A site that mixes greasy side chains with charged ones poses a chemical problem: a binder has to cover nonpolar surface without stranding the neighbouring charges away from water. The site here is a largely helical patch on a TerB family tellurite resistance protein from Flavobacterium, and the binder is a 65-residue minibinder with two helices.

Target sequence: MFRKDYIVAQIEEMAKFMTKLLATLSGLAYDDAVETVLSVLAEKGLKIDDILEMNESDLIETIEQNQAFDSGNIEALARIFEVLGDKSGERKWYSKSLFLLDHINTSERIFSSDRNTNINRLKSRL

Starting design: VEKLKEMIKEIKKALRRVIFYYLFNGDDDDPEENARVLNAIYELAAERRFLERRLERERERERER

Co-folded model of the target and the binder:
Amino acid sequence: MFRKDYIVAQIEEMAKFMTKLLATLSGLAYDDAVETVLSVLAEKGLKIDDILEMNESDLIETIEQNQAFDSGNIEALARIFEVLGDKSGERKWYSKSLFLLDHINTSERIFSSDRNTNINRLKSRL
Amino acid sequence: VEKLKEMIKEIKKALRRVIFYYLFNGDDDDPEENARVLNAIYELAAERRFLERRLERERERERER
């Protein structure tokens, strides 16, 4: 179907974007990093102005309304949240990251060694 | 102190512009250009941190009078 091809293209473009965003963040201090994440996600249609105050159910519902977010892109977002936690020491970033990864495990029921390693790392920081 | 604040303001503006260019207008098929732009982001971020540290030292020096 033409609609499936369009969605696959959106997913692939988002995956490239998330890779570039992660590279950008590695060189930024927290205030620049968080401002960048919020600004660019808004440009991508994610209106998550106050991620830390957003409950997890609303967060995942907002993400999943965007068809460019497959499990790989959600996992990249979880990695972005972990990076923000590393830069700030704010445990709420780690909690949000862990929630996204647990959501993927629940919804896919596919084992991923890398994802479970990340989950264990996140739990040790909470 | 005011000169440092203005320099920091200009660096932040430049940093935001280069980040948005990299993320939204970069050519994914030109890895050398992408690397140059990413390095420019890192250099601007480092310069901003350096100027922020200088500004704090200048503020501390003025408070000691």

All structures and binding effects below are computed, and only experiments could confirm them. Each trial modifies the template, meaning the best design so far. Target residues are labelled as such, and all others belong to the binder.

## Trial 1: E52→R

E52, on the second helix, has no steady contact with the target. With E52→R applied, binding is predicted to improve. The arginine forms a salt bridge with target D31, while K12 gains one with target D32. Swapping a negative charge for a positive one probably suits this acidic patch. The variant becomes the template.

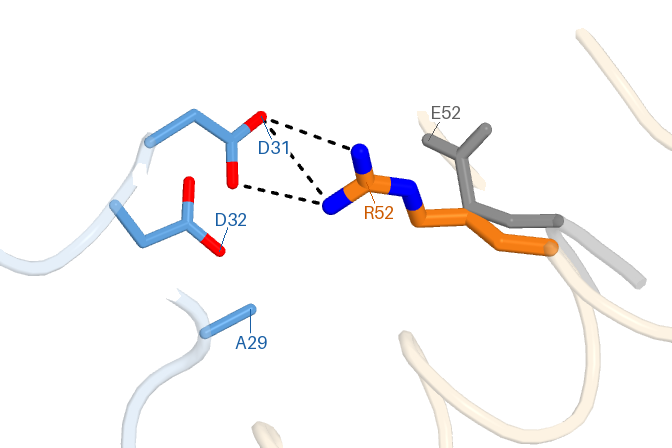
E52→R near target A29, D31 and D32, with the old side chain gray, the new one orange and target residues blue. Only one of the repeated predictions is pictured each time, with dashes for its possible hydrogen bonds; the text follows the consensus of the predictions, so the two can differ.

## Trial 2: V37→A

V37, also on the second helix, makes no lasting target contact. The V37→A variant is expected to bind about as readily as the template. Alanine finds no partner either, and although I41 now rests against target T24, the substitution is not kept.

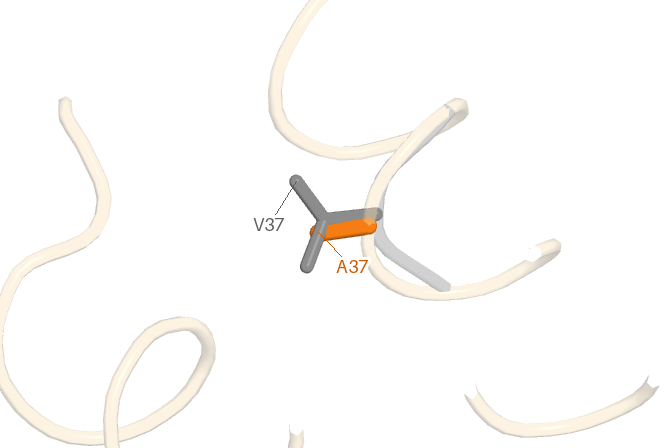
V37→A, with no target residue close enough to draw.

## Trial 3: D28→E/A45→V/R52→F

Loop residue D28 pairs with target K20, A45 grazes target G27 and L28, and R52 pairs with target D31. Introduced together, these substitutions produce a large predicted loss in binding.

E28 keeps its salt bridge and V45 leans on target L28, but F52 has no steady partner, and L15, Y42 and R49 each lose a contact. Removing the arginine is a plausible cause, though it is not tested alone.

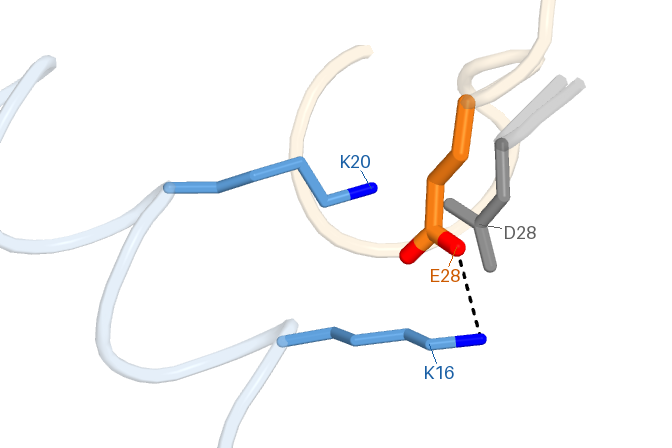
D28→E beside target K16 and K20.

## Trial 4: V1→M/A40→R/R49→D

V1 and A40 have no steady target contacts, while R49, on the second helix, hydrogen-bonds to the backbone of target G27. With all three replaced, modelled binding is enhanced.

M1 and R40 remain unengaged and D49 only brushes target A29, but R52 now reaches target D32 as well as D31. That extra pairing may explain the gain, though no single substitution can be credited. All three enter the template.

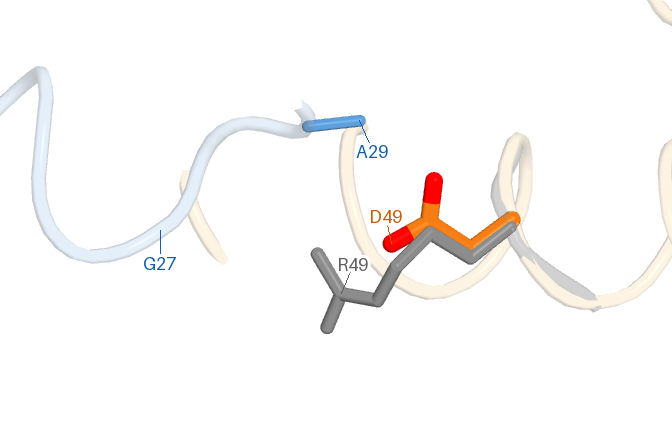
R49→D near target G27 and A29.

## Trial 5: Y22→A/L23→I/I41→T

On the first helix, Y22 lies against target K20 and makes a backbone hydrogen bond to it, while L23 nestles among target F17, K20, L21 and V40. I41 skims target T24. This variant is predicted to associate far less readily than the template.

No reliable bound arrangement emerges. Removing a ring while reshaping its neighbour may undermine the central packing.

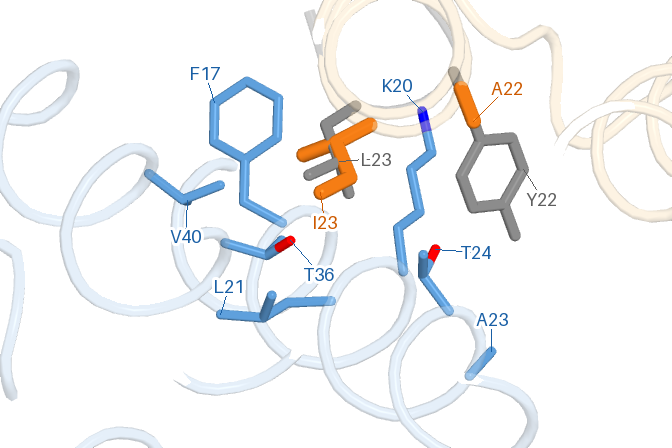
L23→I and Y22→A with target F17, K20, L21, T24 and V40.

## Trial 6: Y22→W

This time only Y22, the ring against target K20, changes. Introduced into the template, tryptophan produces a loss in computed binding.

W22 preserves the contacts with target K20 and adds a hydrogen bond to target T24, so the contacts do not explain the decline.

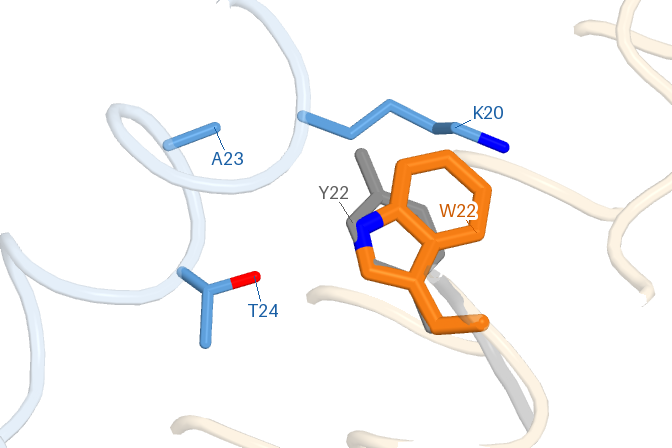
Y22→W beside target K20, A23 and T24.

## Trial 7: Y22→H

The same tyrosine on target K20 gives way to a smaller, more polar ring. With Y22→H applied, binding is expected to fall sharply.

H22 still holds target K20 and both touches and hydrogen-bonds to target T24. However, L38 shifts from target A23 to T24, L15 leaves target L28, and F24 leaves target K44. Tyrosine may seat the binder better than either alternative ring.

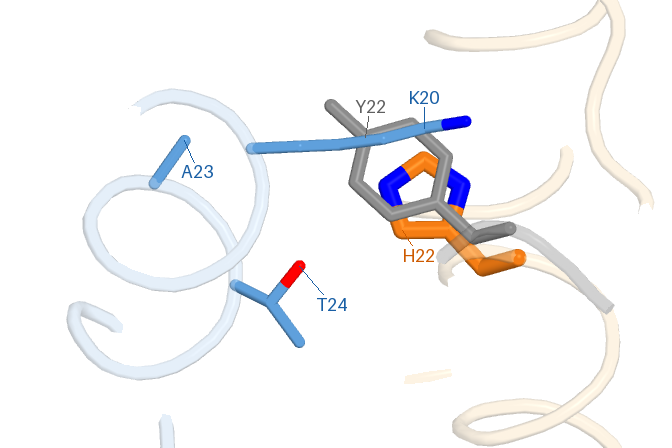
Y22→H beside target K20, A23 and T24.

## Trial 8: L23→H

L23 occupies the largely nonpolar hollow formed by target F17, K20, L21 and V40. The histidine variant is modelled as binding much less readily than the template.

H23 keeps those neighbours and hydrogen-bonds to target T24, but I19 loses target L28 and F20 loses target V40. The new bond probably cannot repay the cost of burying a polar ring.

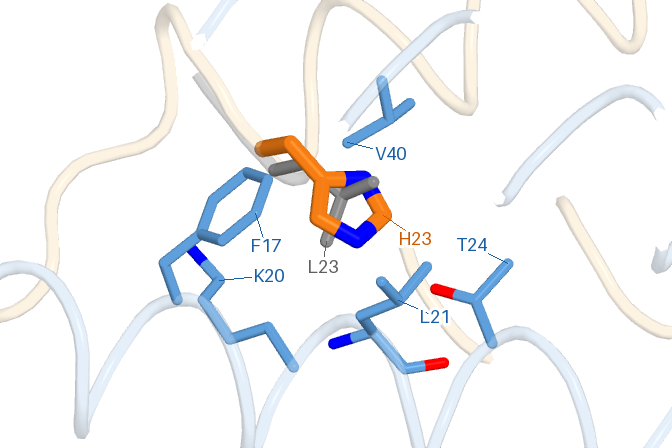
L23→H among target F17, K20, L21, T24 and V40.

## Trial 9: Y22→W/N34→G/D49→N

Y22 rests on target K20, which N34 just reaches, and D49 brushes target A29. Together, the substitutions produce a predicted loss in binding.

W22 again hydrogen-bonds to target T24, G34 has no steady contact, and N49 behaves much like the aspartate. The result resembles Y22→W alone, suggesting that the other two offer no rescue.

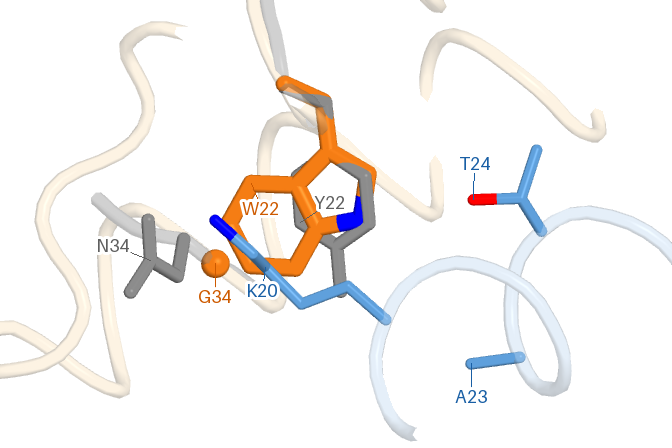
Y22→W and N34→G near target K20, A23 and T24.

## Trial 10: L15→K/A45→N/R52→I

L15 sits against target L28, A45 grazes target G27 and L28, and R52 bridges target D31 and D32. With these substitutions applied, computed binding is greatly reduced.

K15 keeps its packing and pairs with target D32, and N45 meets target G27. But I52 loses the arginine's salt bridges, and Y42 lets go of target S26 and G27. The new contacts apparently cannot replace the old.

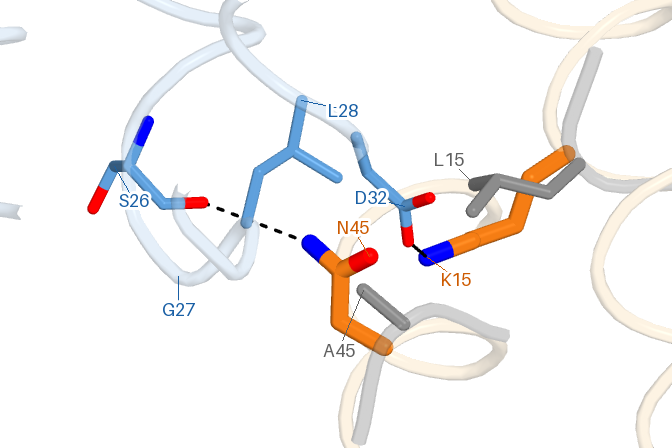
L15→K and A45→N with target S26, G27, L28 and D32.

## Trial 11: R16→H

R16, on the first helix, pairs with target E35 in the starting design but only skims target E35 and S39 in the template. The R16→H variant is predicted to bind about equally well. H16 makes no steady contact, suggesting that the arginine now contributes little. The template stays unchanged.

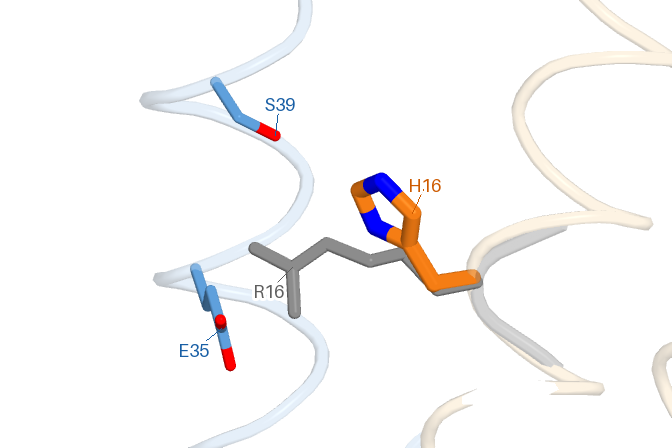
R16→H near target E35 and S39.

## Trial 12: R16→M

Methionine replaces the same arginine, removing its charge near target E35 and S39. This produces essentially no change in modelled binding. M16 lightly touches target E35 and T36, consistent with a tolerant edge position, and is not carried forward.

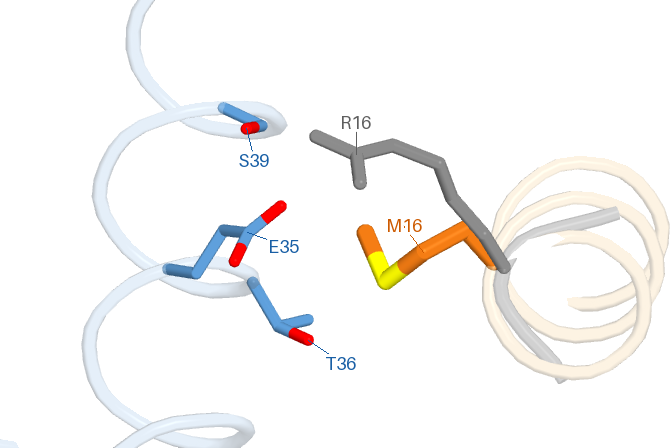
R16→M near target E35, T36 and S39.

## Trial 13: K12→T/Y22→W/I41→A

In the template, K12 pairs with target E35, Y22 lies on target K20, and I41 skims target T24. With all three replaced, binding is expected to drop steeply.

T12 and A41 have no steady contacts. W22 engages target T24, while I19 loses that residue, L15 loses target L28, and L23 loses target V40. The drop exceeds that for Y22→W alone, so the missing salt bridge or the smaller residue 41 probably adds to the cost.

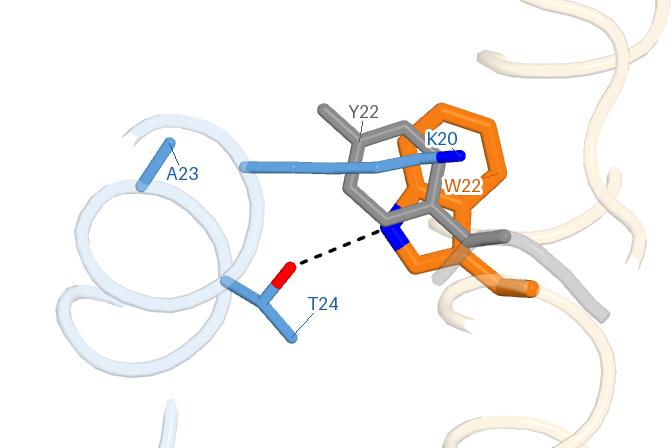
Y22→W beside target K20, A23 and T24.

## Trial 14: F20→L/L23→S/D28→E

F20 covers target S39 and V40, and L23 fills the nonpolar hollow. D28 pairs with target K16 and K20, close to the like charge of target E13. The variant is predicted to associate far less readily than the template.

Its placement is too uncertain to assign contacts. A small, polar serine seems ill suited to the hollow, but the other substitutions may contribute.

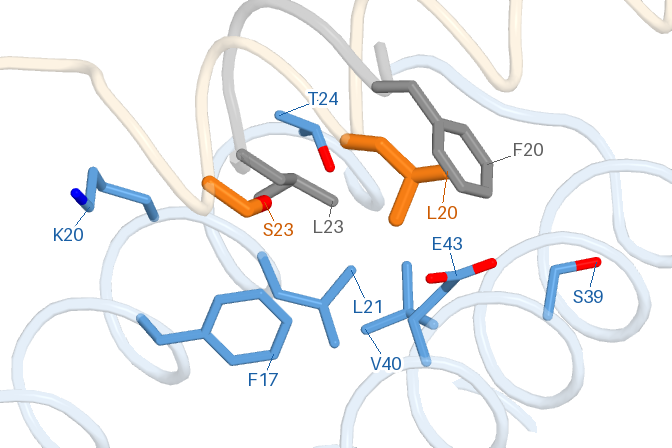
L23→S and F20→L with target F17, K20, L21, S39 and V40.

## Trial 15: Y22→H/L38→H/Y42→V

Y22 touches target K20 and L38 touches target A23. Y42 lies over target G27, hydrogen-bonding to target S26 and the backbone of target A23. Replacing all three produces a large loss in computed binding.

H22 retains target K20, H38 only grazes target S26 and G27, and V42 disengages. Valine has neither tyrosine's reach nor its hydroxyl, but Y22→H alone is already costly, so the share due to position 42 is unclear.

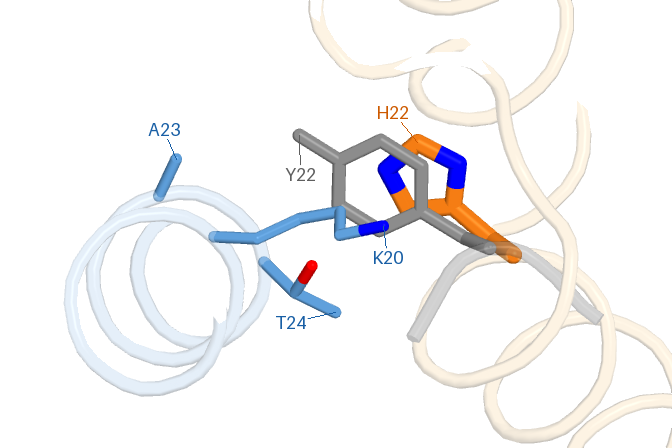
Y22→H near target K20, A23 and T24.

## Trial 16: L38→K

L38, on the second helix, covers the methyl group of target A23. With L38→K applied, predicted binding is much weaker.

Lysine hardly reaches that alanine, L15 loses target L28, and R52 loses target D32. A charge at this nonpolar contact may unsettle the wider interface.

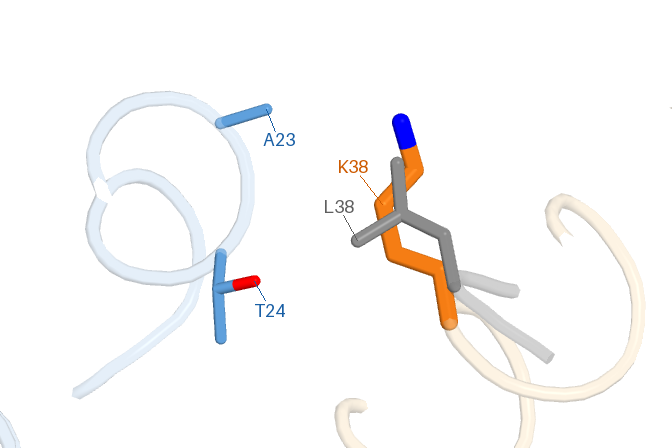
L38→K near target A23 and T24.

## Trial 17: F24→E

F24, late in the first helix, sits against target F17, V40, E43 and K44. The glutamate variant is expected to bind less readily than the template.

E24 gives up that packing and brings a negative charge near target E43. Target K20 trades its bonds with Y22 and D28 for backbone hydrogen bonds with L23 and G26. Lost nonpolar contact and repulsion probably both matter.

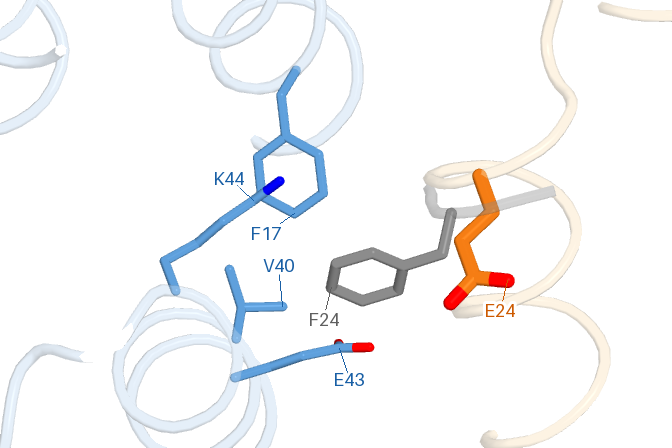
F24→E among target F17, V40, E43 and K44.

## Trial 18: L15→M/F24→A/R48→D

L15 contacts target L28, F24 covers target F17, V40, E43 and K44, and R48 pairs with target D32. Introduced into the template, these substitutions produce a large predicted loss in binding.

M15 moves to target D32, A24 merely brushes target K20, and D48 faces the like charge of target D32. D28 also loses its bridge to target K20. Poorer packing and repulsion likely combine, in unknown proportions.

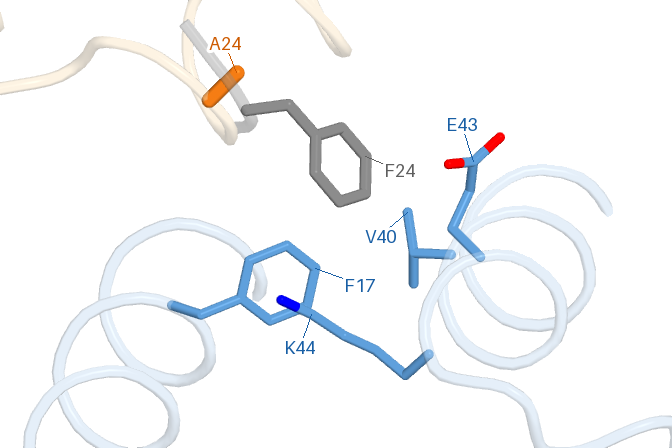
F24→A with target F17, V40, E43 and K44.

## What this target wants

The best design is the template from trial 4, carrying V1→M/A40→R/R49→D/E52→R. It is predicted to bind far better than the starting design, with a confidently modelled interface.

Final design: MEKLKEMIKEIKKALRRVIFYYLFNGDDDDPEENARVLNRIYELAAERDFLRRRLERERERERER

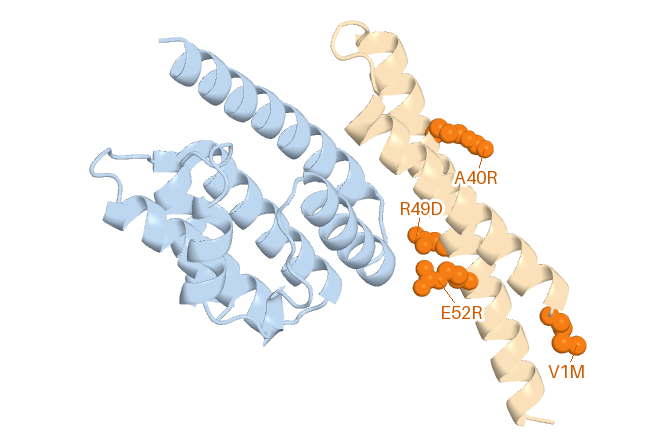
The final complex, with the target pale blue, the binder pale orange and side chains that differ from the start as orange spheres.

The predictions favor a nonpolar face on the first helix: L15 and I19 against target L28, and F20, L23 and F24 over the patch around target F17 and V40. Leucine is preferred to histidine at 23, phenylalanine to glutamate at 24, and tyrosine to both other rings tried at 22. On the second helix, the favored design keeps nonpolar L38 on target A23 and the hydrogen-bonding Y42 by target S26.

Around this core, they favor complementary charges: R48 and R52 at the acidic patch of target D31 and D32, K12 by target E35, and D28 by target K16 and K20. Of these, only R52 is tested alone. Positions 16 and 37 tolerate the substitutions tried. The things to avoid appear to be polar or undersized side chains in the core, acids facing target acids, and new hydrogen bonds bought at the expense of packing.